# Reading a nanobody interface, change by change

The target is the alpha chain of oxaloacetate decarboxylase, possibly just one domain of it, and the binder is a nanobody.

Target sequence: MSNKVETLGPVIGAFLKYEATPLTRVAATAAKGTKAGTFVDAPLRDGKKLLALTDEDGGKVLVQPHNCVIDLSLVKAADVNAAASTGGNLEGLKKDGDPYGIVYQGTPQA

Starting design: DVQLQASGGGSVQAGGSLRLSCVASQNLSIFGQLGWYRQVPGSQRERVALILGDFTLYAGSVEGRFTISRDNAKNSIYLQMNNLKPEDSAVYYCRANSYRPYWGQGTQVTVSS

Predicted structure:
């Protein structure tokens, strides 16, 4: 079993609870210091955002753009609201993910 | 070119059961997830049940009463709906999602009290 998790930020499994395949994960551009559990731009997503699964490293974070379950219980409600393309709320974020099969669950932190 | 054909809707009294079927024109294995949604006129389409690999999800309002399943040999997705309530009345749509969603034409479910 790999022990590399101890040298990285939050474990991906804290956010990504299920995925149809890891082969659709993508490295997305992120500002220096971006933390796992915050939202980043996904340029081929018509301006919609995706949750960073890792801390930024080398200008990149890992995201899962397709067919997955994302738990928001460790994500700030303010970040969810800001990421939603419409509505400024969790329901807007859920609508953003639905065409791509991204299922958001859990209650964001206040 | 993906086509989905939904069937099995109808009218039933509260407490009754219906089984919805959805046949895909393609092998189900090409989809990352399969699901059923429903829509009441004037409202947005809502997710009812989802298969994502071995993982299944249900809307809280239907959990324990509805069961989603698949038969890969028949390229078919099913929704078994038990203990139906008037608030379950809607047009039900199957969905198969790869990098984008594909939708069936819908089948009407009407539950009378």
């Amino acid at each position: 079993m790999s022990n590399k998790v101890e040298t990285l930020g939050p474990v991906i499994g804290a956010f990504l609870k299920y995925e149809a395949t890891p082969l659709t994960r993508v490295a997305a551009t992120a500002a220096k210091g971006t933390k796992a559990g915050t939202f980043v731009d996904a340029p081929l997503r018509d301006g919609k955002k995706l949750l960073a699964l890792t801390d930024e490293d080398g200008g990149k974070v890992l995201v899962q753009p397709h067919n997955c379950v994302i738990d928001l219980s460790l994500v700030k409600a303010a970040d969810v609201n800001a990421a939603a393309s419409t509505g400024g709320n969790l329901e807007g974020l859920k609508k953003d993910g639905d065409p791509y099969g991204i299922v958001y669950q859990g209650t964001p932190q206040a | 070119d993906v086509q989905l054909q939904a069937s099995g809707g109808g009218s039933v009294q509260a407490g009754g059961s219906l089984r919805l079927s959805c046949v895909a024109s393609q092998n189900l294995s090409i989809f990352g997830q399969l699901g059923w949604y429903r829509q009441v006129p004037g409202s947005q389409r809502e997710r009812v049940a989802l298969i994502l690999g071995d993982f299944t999800l249900y809307a809280g309002s239907v959990e324990g009463r509805f069961t989603i399943s698949r038969d890969n040999a028949k390229n078919s997705i099913y929704l078994q709906m038990n203990n139906l309530k008037p608030e379950d009345s809607a047009v039900y749509y199957c969905r198969a999602n790869s990098y984008r969603p594909y939708w069936g034409q819908g089948t009407q479910v009407t539950v009378s009290s």

Residues are numbered sequentially along each chain, without an antibody numbering scheme. Every structure and outcome here is computed, and no affinity has been measured.

The starting design lies across target strands, loops and a short helix. In CDR2, L52 covers the target's Y18, E19, A20, N67 and C68, while F55 rests on its Y18 and V69. CDR1's Q33 hydrogen bonds to the backbone of target G101. In CDR3, R95 forms a salt bridge with target D98, N97 and S98 hydrogen bond to target N67, and Y99 and P101 lean on target H66 and P99, respectively. The framework's Y37, Q44 and R47 reach target D98, K95 and V103, in that order.

Each design is compared with the current lead, initially this starting sequence.

## 1. What does N97R do in CDR3?

Prediction: N97R is expected to reduce affinity sharply. The original asparagine hydrogen bonds to target N67, whereas the arginine design has no reliable pose. A long, charged side chain may not fit here.

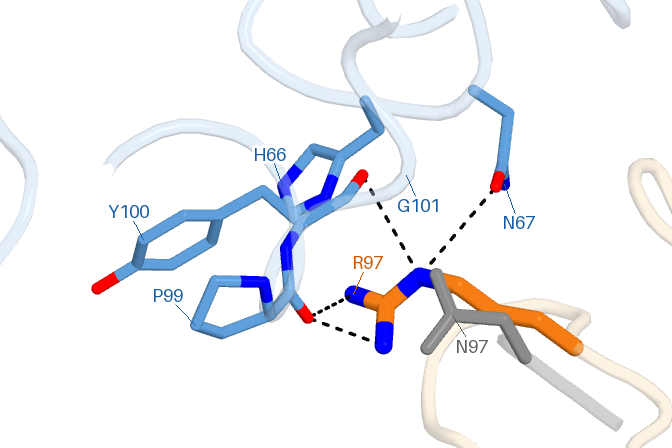
N97R near target H66, N67 and Y100, with the old side chain gray, the new one orange and target residues blue. Each close-up shows one of several predicted models, with close polar atoms joined by dashes; the description keeps to bonds found in a majority of the models.

## 2. How does G32R fare in CDR1?

Prediction: G32R is far inferior by the score. The glycine only grazes target A20 and N67, and with arginine the model cannot place the binder confidently. Glycine's size or backbone flexibility could matter more than its contacts.

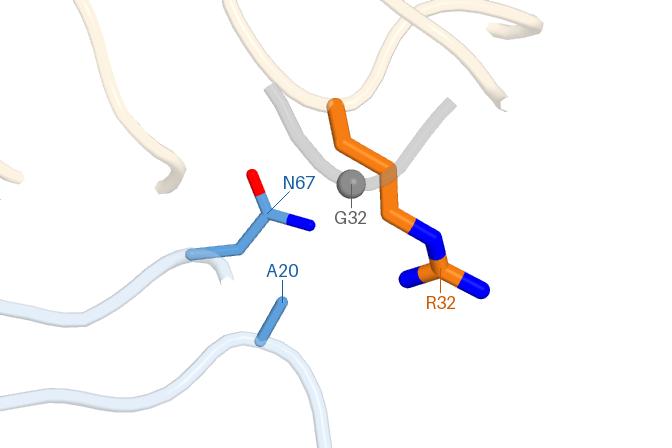
G32R beside target A20 and N67.

## 3. What follows from G53H in CDR2?

Prediction: G53H is predicted to boost binding. Glycine makes no lasting target contact, but histidine rests against target A20 and hydrogen bonds to its backbone. That plausibly outweighs the lost contact between binder L52 and target Y18. This design becomes the current lead.

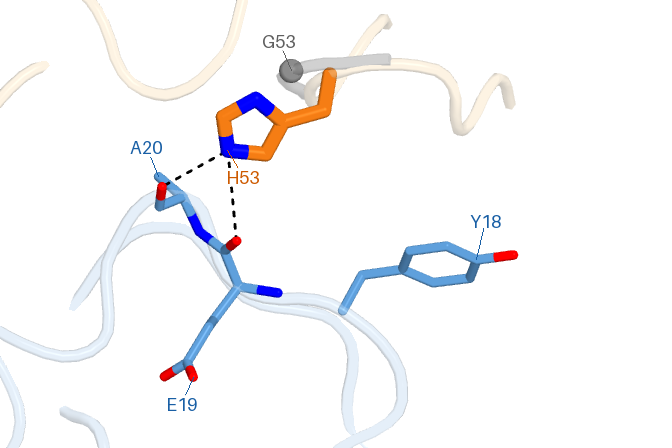
G53H with target Y18, E19 and A20.

## 4. What happens with L57V in CDR2?

Prediction: With L57V, predicted affinity is much lower. Leucine merely brushes target V103 and Q105, yet the shorter, branched valine leaves the pose uncertain. Such faint contacts do not explain the drop.

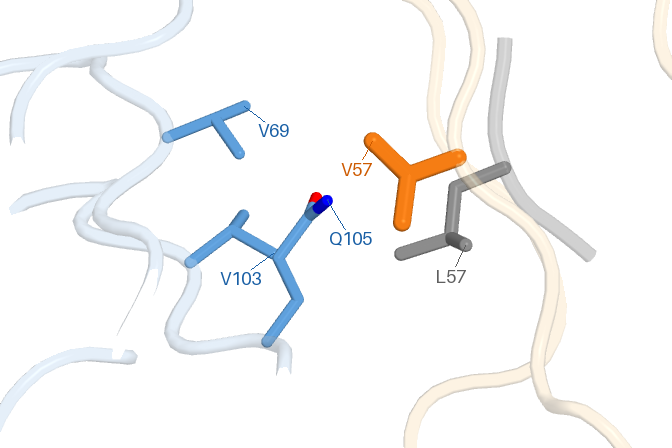
L57V near target V69, V103 and Q105.

## 5. And L57E at the same position?

Prediction: L57E is expected to enhance affinity greatly. Glutamate skims target V103 and Q105 just as leucine does, while binder L50 now settles against V103. The effect may be indirect, since the glutamate's own contacts do not account for it. E57 joins H53 in the current lead.

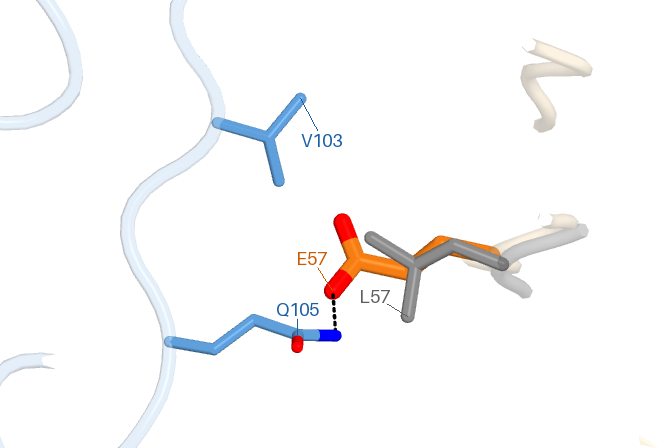
L57E beside target V103 and Q105.

## 6. How does H53F compare in CDR2?

Prediction: H53F is predicted to destabilize the complex severely. Histidine's packing and hydrogen bond at target A20 both disappear, and phenylalanine finds no lasting contact. Its ring cannot hydrogen bond, which suggests that bulk here needs a polar group to be useful.

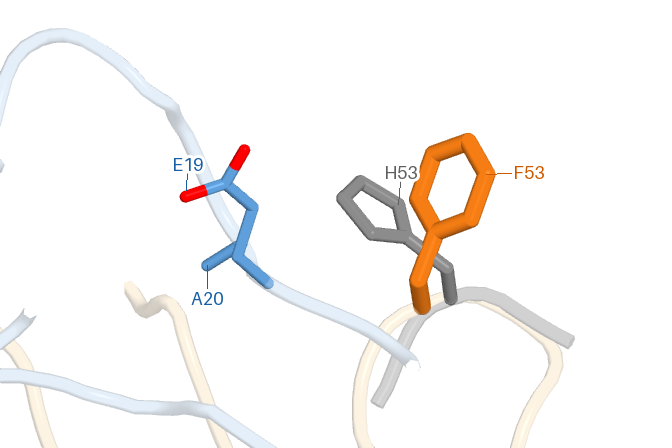
H53F next to target E19 and A20.

## 7. What do G32A, Q33M and N97T do together?

Prediction: Together, these CDR1 and CDR3 changes are predicted to diminish binding greatly. In the current lead, G32 sits near target A20 and N67, Q33 bonds to target G101, and N97 bonds to target N67. The new design has no dependable pose, and no single change can be blamed.

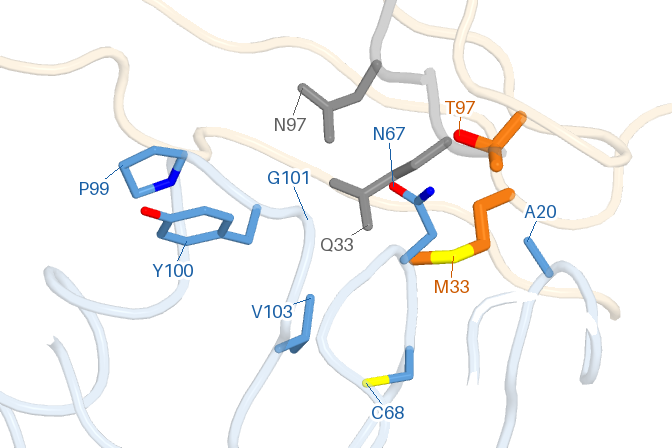
Q33M and N97T among target N67, Y100, G101 and V103.

## 8. How do L50Q, L52Q and F55V fare in CDR2?

Prediction: This trio is far inferior by the score. Before the changes, L50 touches target V103, L52 covers target E19, N67 and C68, and F55 meets target Y18 and V69. Afterwards, no convincing pose emerges. Making two leucines polar while removing a ring probably strips away too much nonpolar surface.

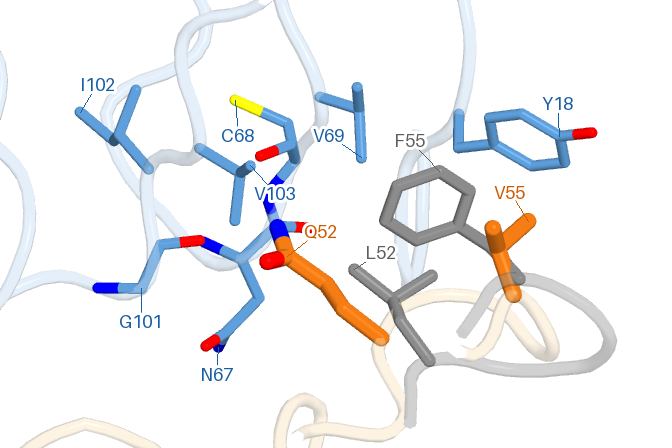
L52Q and F55V, laid onto the earlier design's pose, near target Y18, C68 and V69.

## 9. What comes of G32Q, E57M and R95K?

Prediction: Predicted affinity is much lower with these changes, one in each CDR. They replace the glycine near target A20 and N67, the glutamate near target V103 and Q105, and the arginine paired with target D98. The binder's placement becomes uncertain, and their separate effects cannot be untangled.

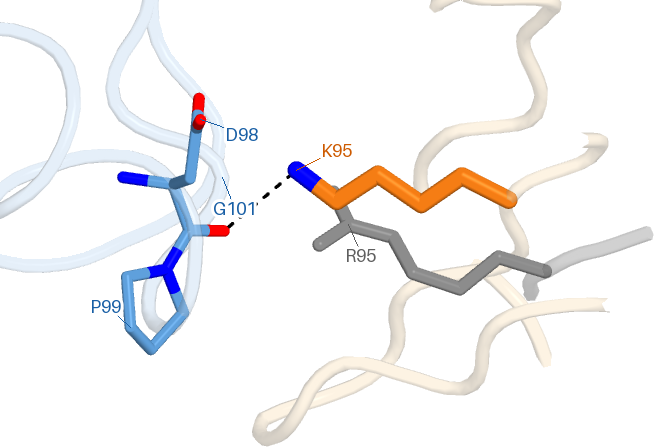
R95K with target D98, P99 and G101.

## 10. What does R95K do alone?

Prediction: R95K is expected to reduce affinity. Lysine keeps both the salt bridge to target D98 and the hydrogen bond to its backbone. However, binder N97 switches its hydrogen bond from target N67 to the backbone of target P99, while binder R47 and P101 gain packing on target V103 and P99. Arginine's broad, flat tip may support a better local arrangement than charge alone provides.

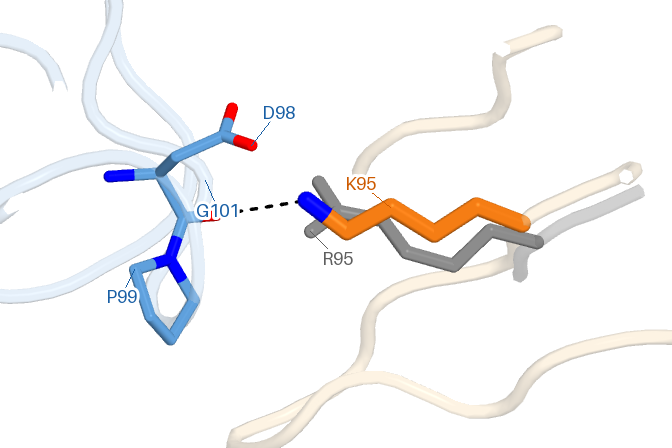
R95K beside target D98, P99 and G101.

## 11. How do Q33M, H53G and N97T combine?

Prediction: The combination is predicted to stabilize the complex. M33 gives up glutamine's hydrogen bond to target G101, but packs against G101 and V103 and bonds to target N67 through its own backbone. T97 trades a hydrogen bond with N67 for contact with target Y100. G53 relinquishes target A20.

Elsewhere, binder L52 shifts from target N67 and C68 to Y18 and A20, R95 adds packing against target D98, and L50 eases off target V103. Better nonpolar packing may explain the gain, though no change earns individual credit. Design 7 also has M33 and T97, so its poor showing points to A32, H53 or both in that setting. The current lead now carries M33, E57 and T97, with glycine restored at 53.

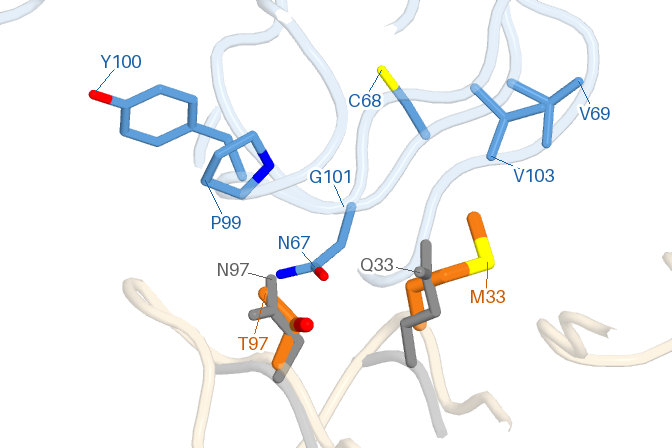
Q33M and N97T among target N67, Y100, G101 and V103.

## 12. What is the effect of F55R in CDR2?

Prediction: F55R is predicted to diminish binding sharply. Phenylalanine lies against target Y18, V69 and V103, whereas arginine only brushes target Q105. The pose shifts: binder M33 leaves target N67, G101 and V103 for Y18, and binder Q44 reaches target K48 and P99. This nonpolar patch seems poorly suited to a charge.

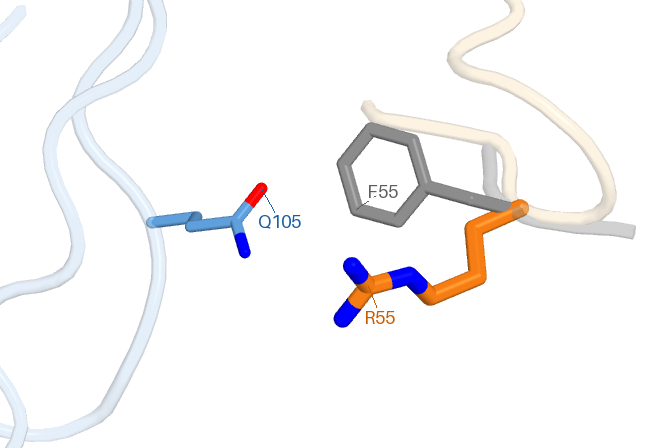
F55R near target Q105, with the old binder laid onto the new pose.

## 13. Where does L52A leave the design?

Prediction: L52A ranks far inferior by the score. This CDR2 leucine spans target Y18, E19 and A20, and the alanine design cannot be positioned with confidence. A lone methyl group probably leaves too much of that surface uncovered.

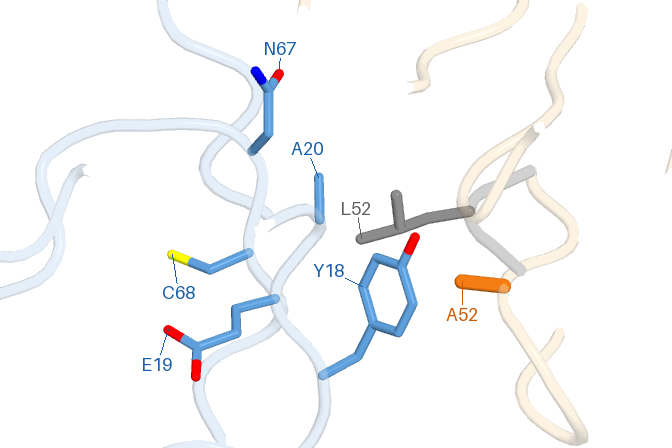
L52A facing target Y18, E19 and A20.

## 14. What about G32S in CDR1?

Prediction: G32S is expected to reduce affinity steeply. Glycine's light touch on target A20 and N67 gives way to an unresolved pose. Serine is small, so the position may need glycine's flexibility or have no room for any side chain.

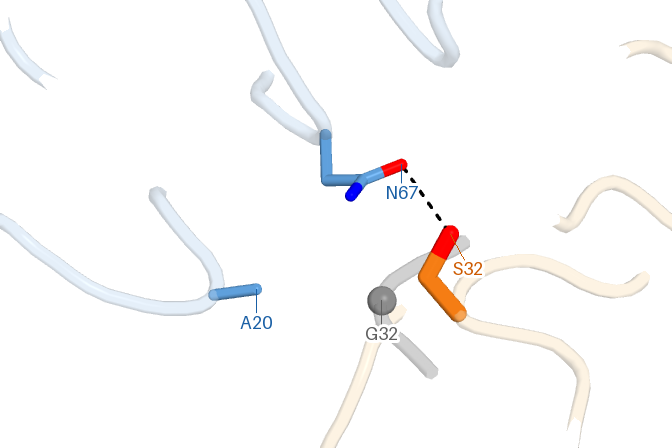
G32S beside target A20 and N67.

## 15. How does L50M play out in CDR2?

Prediction: L50M leaves predicted affinity about the same. Methionine makes fuller contact with target V103 than leucine does, but binder M33 loses that contact, and binder L52 slides from target E19 and A20 to N67 and C68. Gains and losses apparently cancel, and the current lead keeps L50.

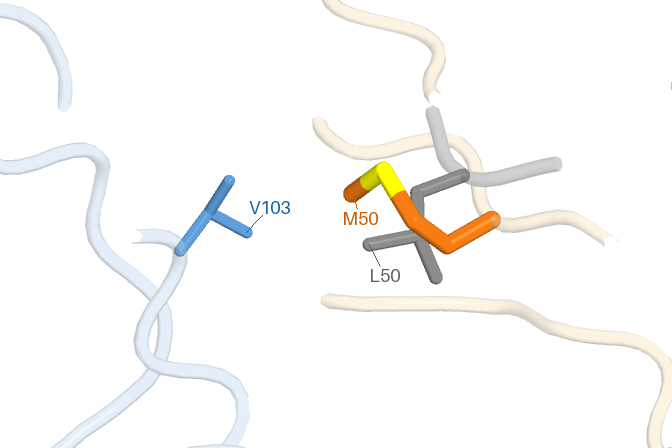
L50M next to target V103.

## 16. What does L52M bring to CDR2?

Prediction: L52M is predicted to destabilize the complex greatly. Methionine keeps target Y18 but exchanges E19 and A20 for N67 and C68. Binder M33 loses its hold on target N67 and V103, and binder F55 loses target Y18. Leucine's branched shape, beyond its nonpolar character, may help seat its neighbors.

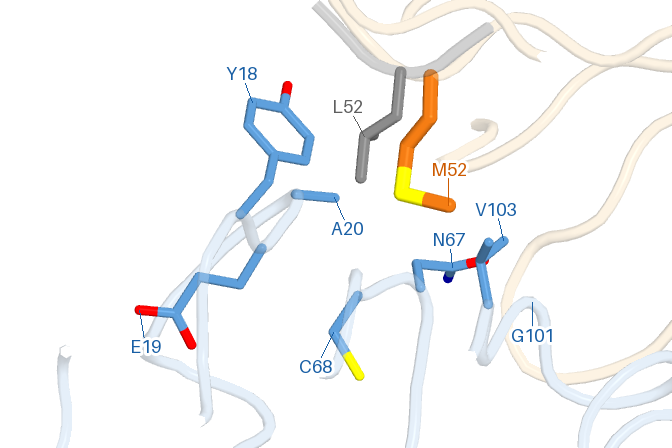
L52M among target Y18, E19, A20, N67 and C68.

## 17. How does G32E behave in CDR1?

Prediction: For G32E, predicted affinity is far lower. Replacing the glycine beside target A20 and N67 again yields no trustworthy pose. Positive, neutral and negative replacements all fare poorly, suggesting a limit set by space or backbone shape rather than charge.

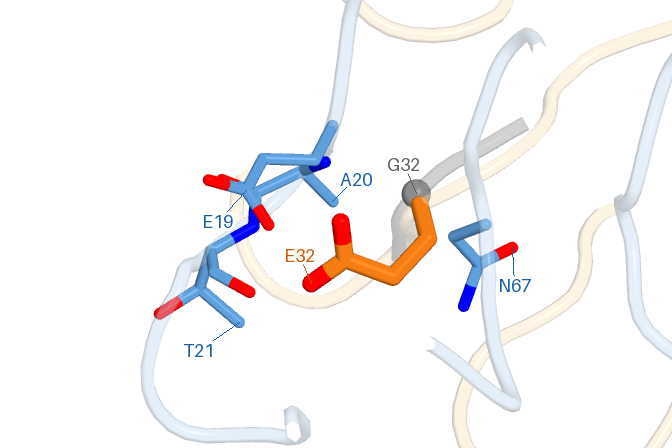
G32E, laid onto the earlier design's pose, near target E19, A20, T21 and N67.

## 18. What results from L52M, D54V and P101I?

Prediction: These CDR2 and CDR3 changes are expected to reduce affinity drastically. In the current lead, L52 covers target Y18, E19 and A20, D54 grazes target Y18, and P101 rests on target P99. The new pose is unreliable. L52M is costly alone, so little can be concluded about the other two.

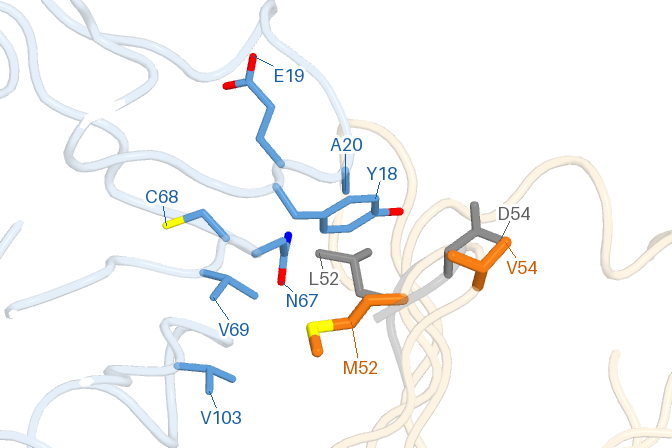
L52M and D54V near target Y18, E19, A20 and V69.

## 19. How do M33Y, F55V and S98I fare together?

Prediction: By the score, this design is far inferior. It alters M33, which meets target N67, G101 and V103; F55, which covers target Y18, V69 and V103; and S98, whose backbone bonds to target N67. No credible pose remains. Crowding at 33 or 98 and lost packing at 55 are all possible causes.

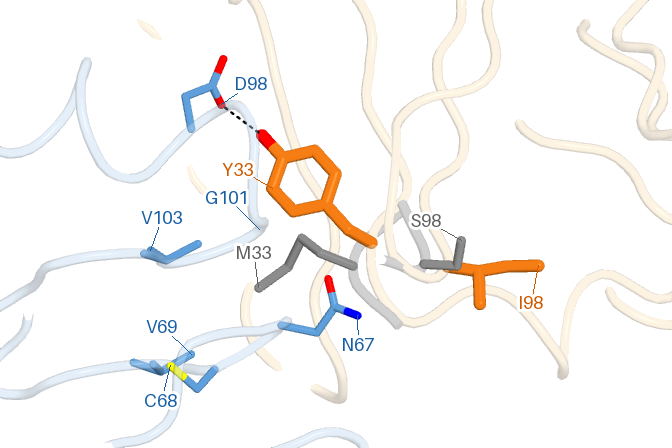
M33Y and S98I near target N67, D98, G101 and V103.

## What this target wants from a binder

The best design overall is design 11, which differs from the start by Q33M, L57E and N97T. Its modelled interface is confident and its predicted affinity is much higher.

Final design: DVQLQASGGGSVQAGGSLRLSCVASQNLSIFGMLGWYRQVPGSQRERVALILGDFTEYAGSVEGRFTISRDNAKNSIYLQMNNLKPEDSAVYYCRATSYRPYWGQGTQVTVSS

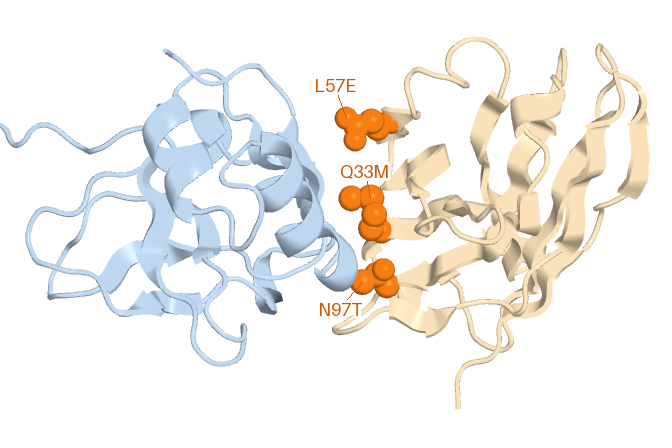
The final complex, with the target pale blue, the binder pale orange and side chains that differ from the start as orange spheres.

The predictions favor well-fitted nonpolar side chains against the target's strands: leucine at binder position 52 over Y18, E19 and A20, and phenylalanine at 55 over Y18, V69 and V103. At target D98, they prefer arginine to lysine at binder position 95, accompanied by the framework's Y37 and R47.

Binder M33 against target G101 and V103, and T97 against target Y100, are favored as a set with G53. The backbones of M33 and S98 hydrogen bond to target N67, while binder P101 rests on target P99. Glutamate is preferred at 57 for reasons the contacts leave unclear, and either leucine or methionine serves at 50.

The predictions argue against arginine at 55 or 97, alanine or methionine at 52, phenylalanine at 53 and valine at 57. They also favor keeping glycine at 32: it has little contact with the target, yet every replacement tried there alone is predicted to diminish binding greatly.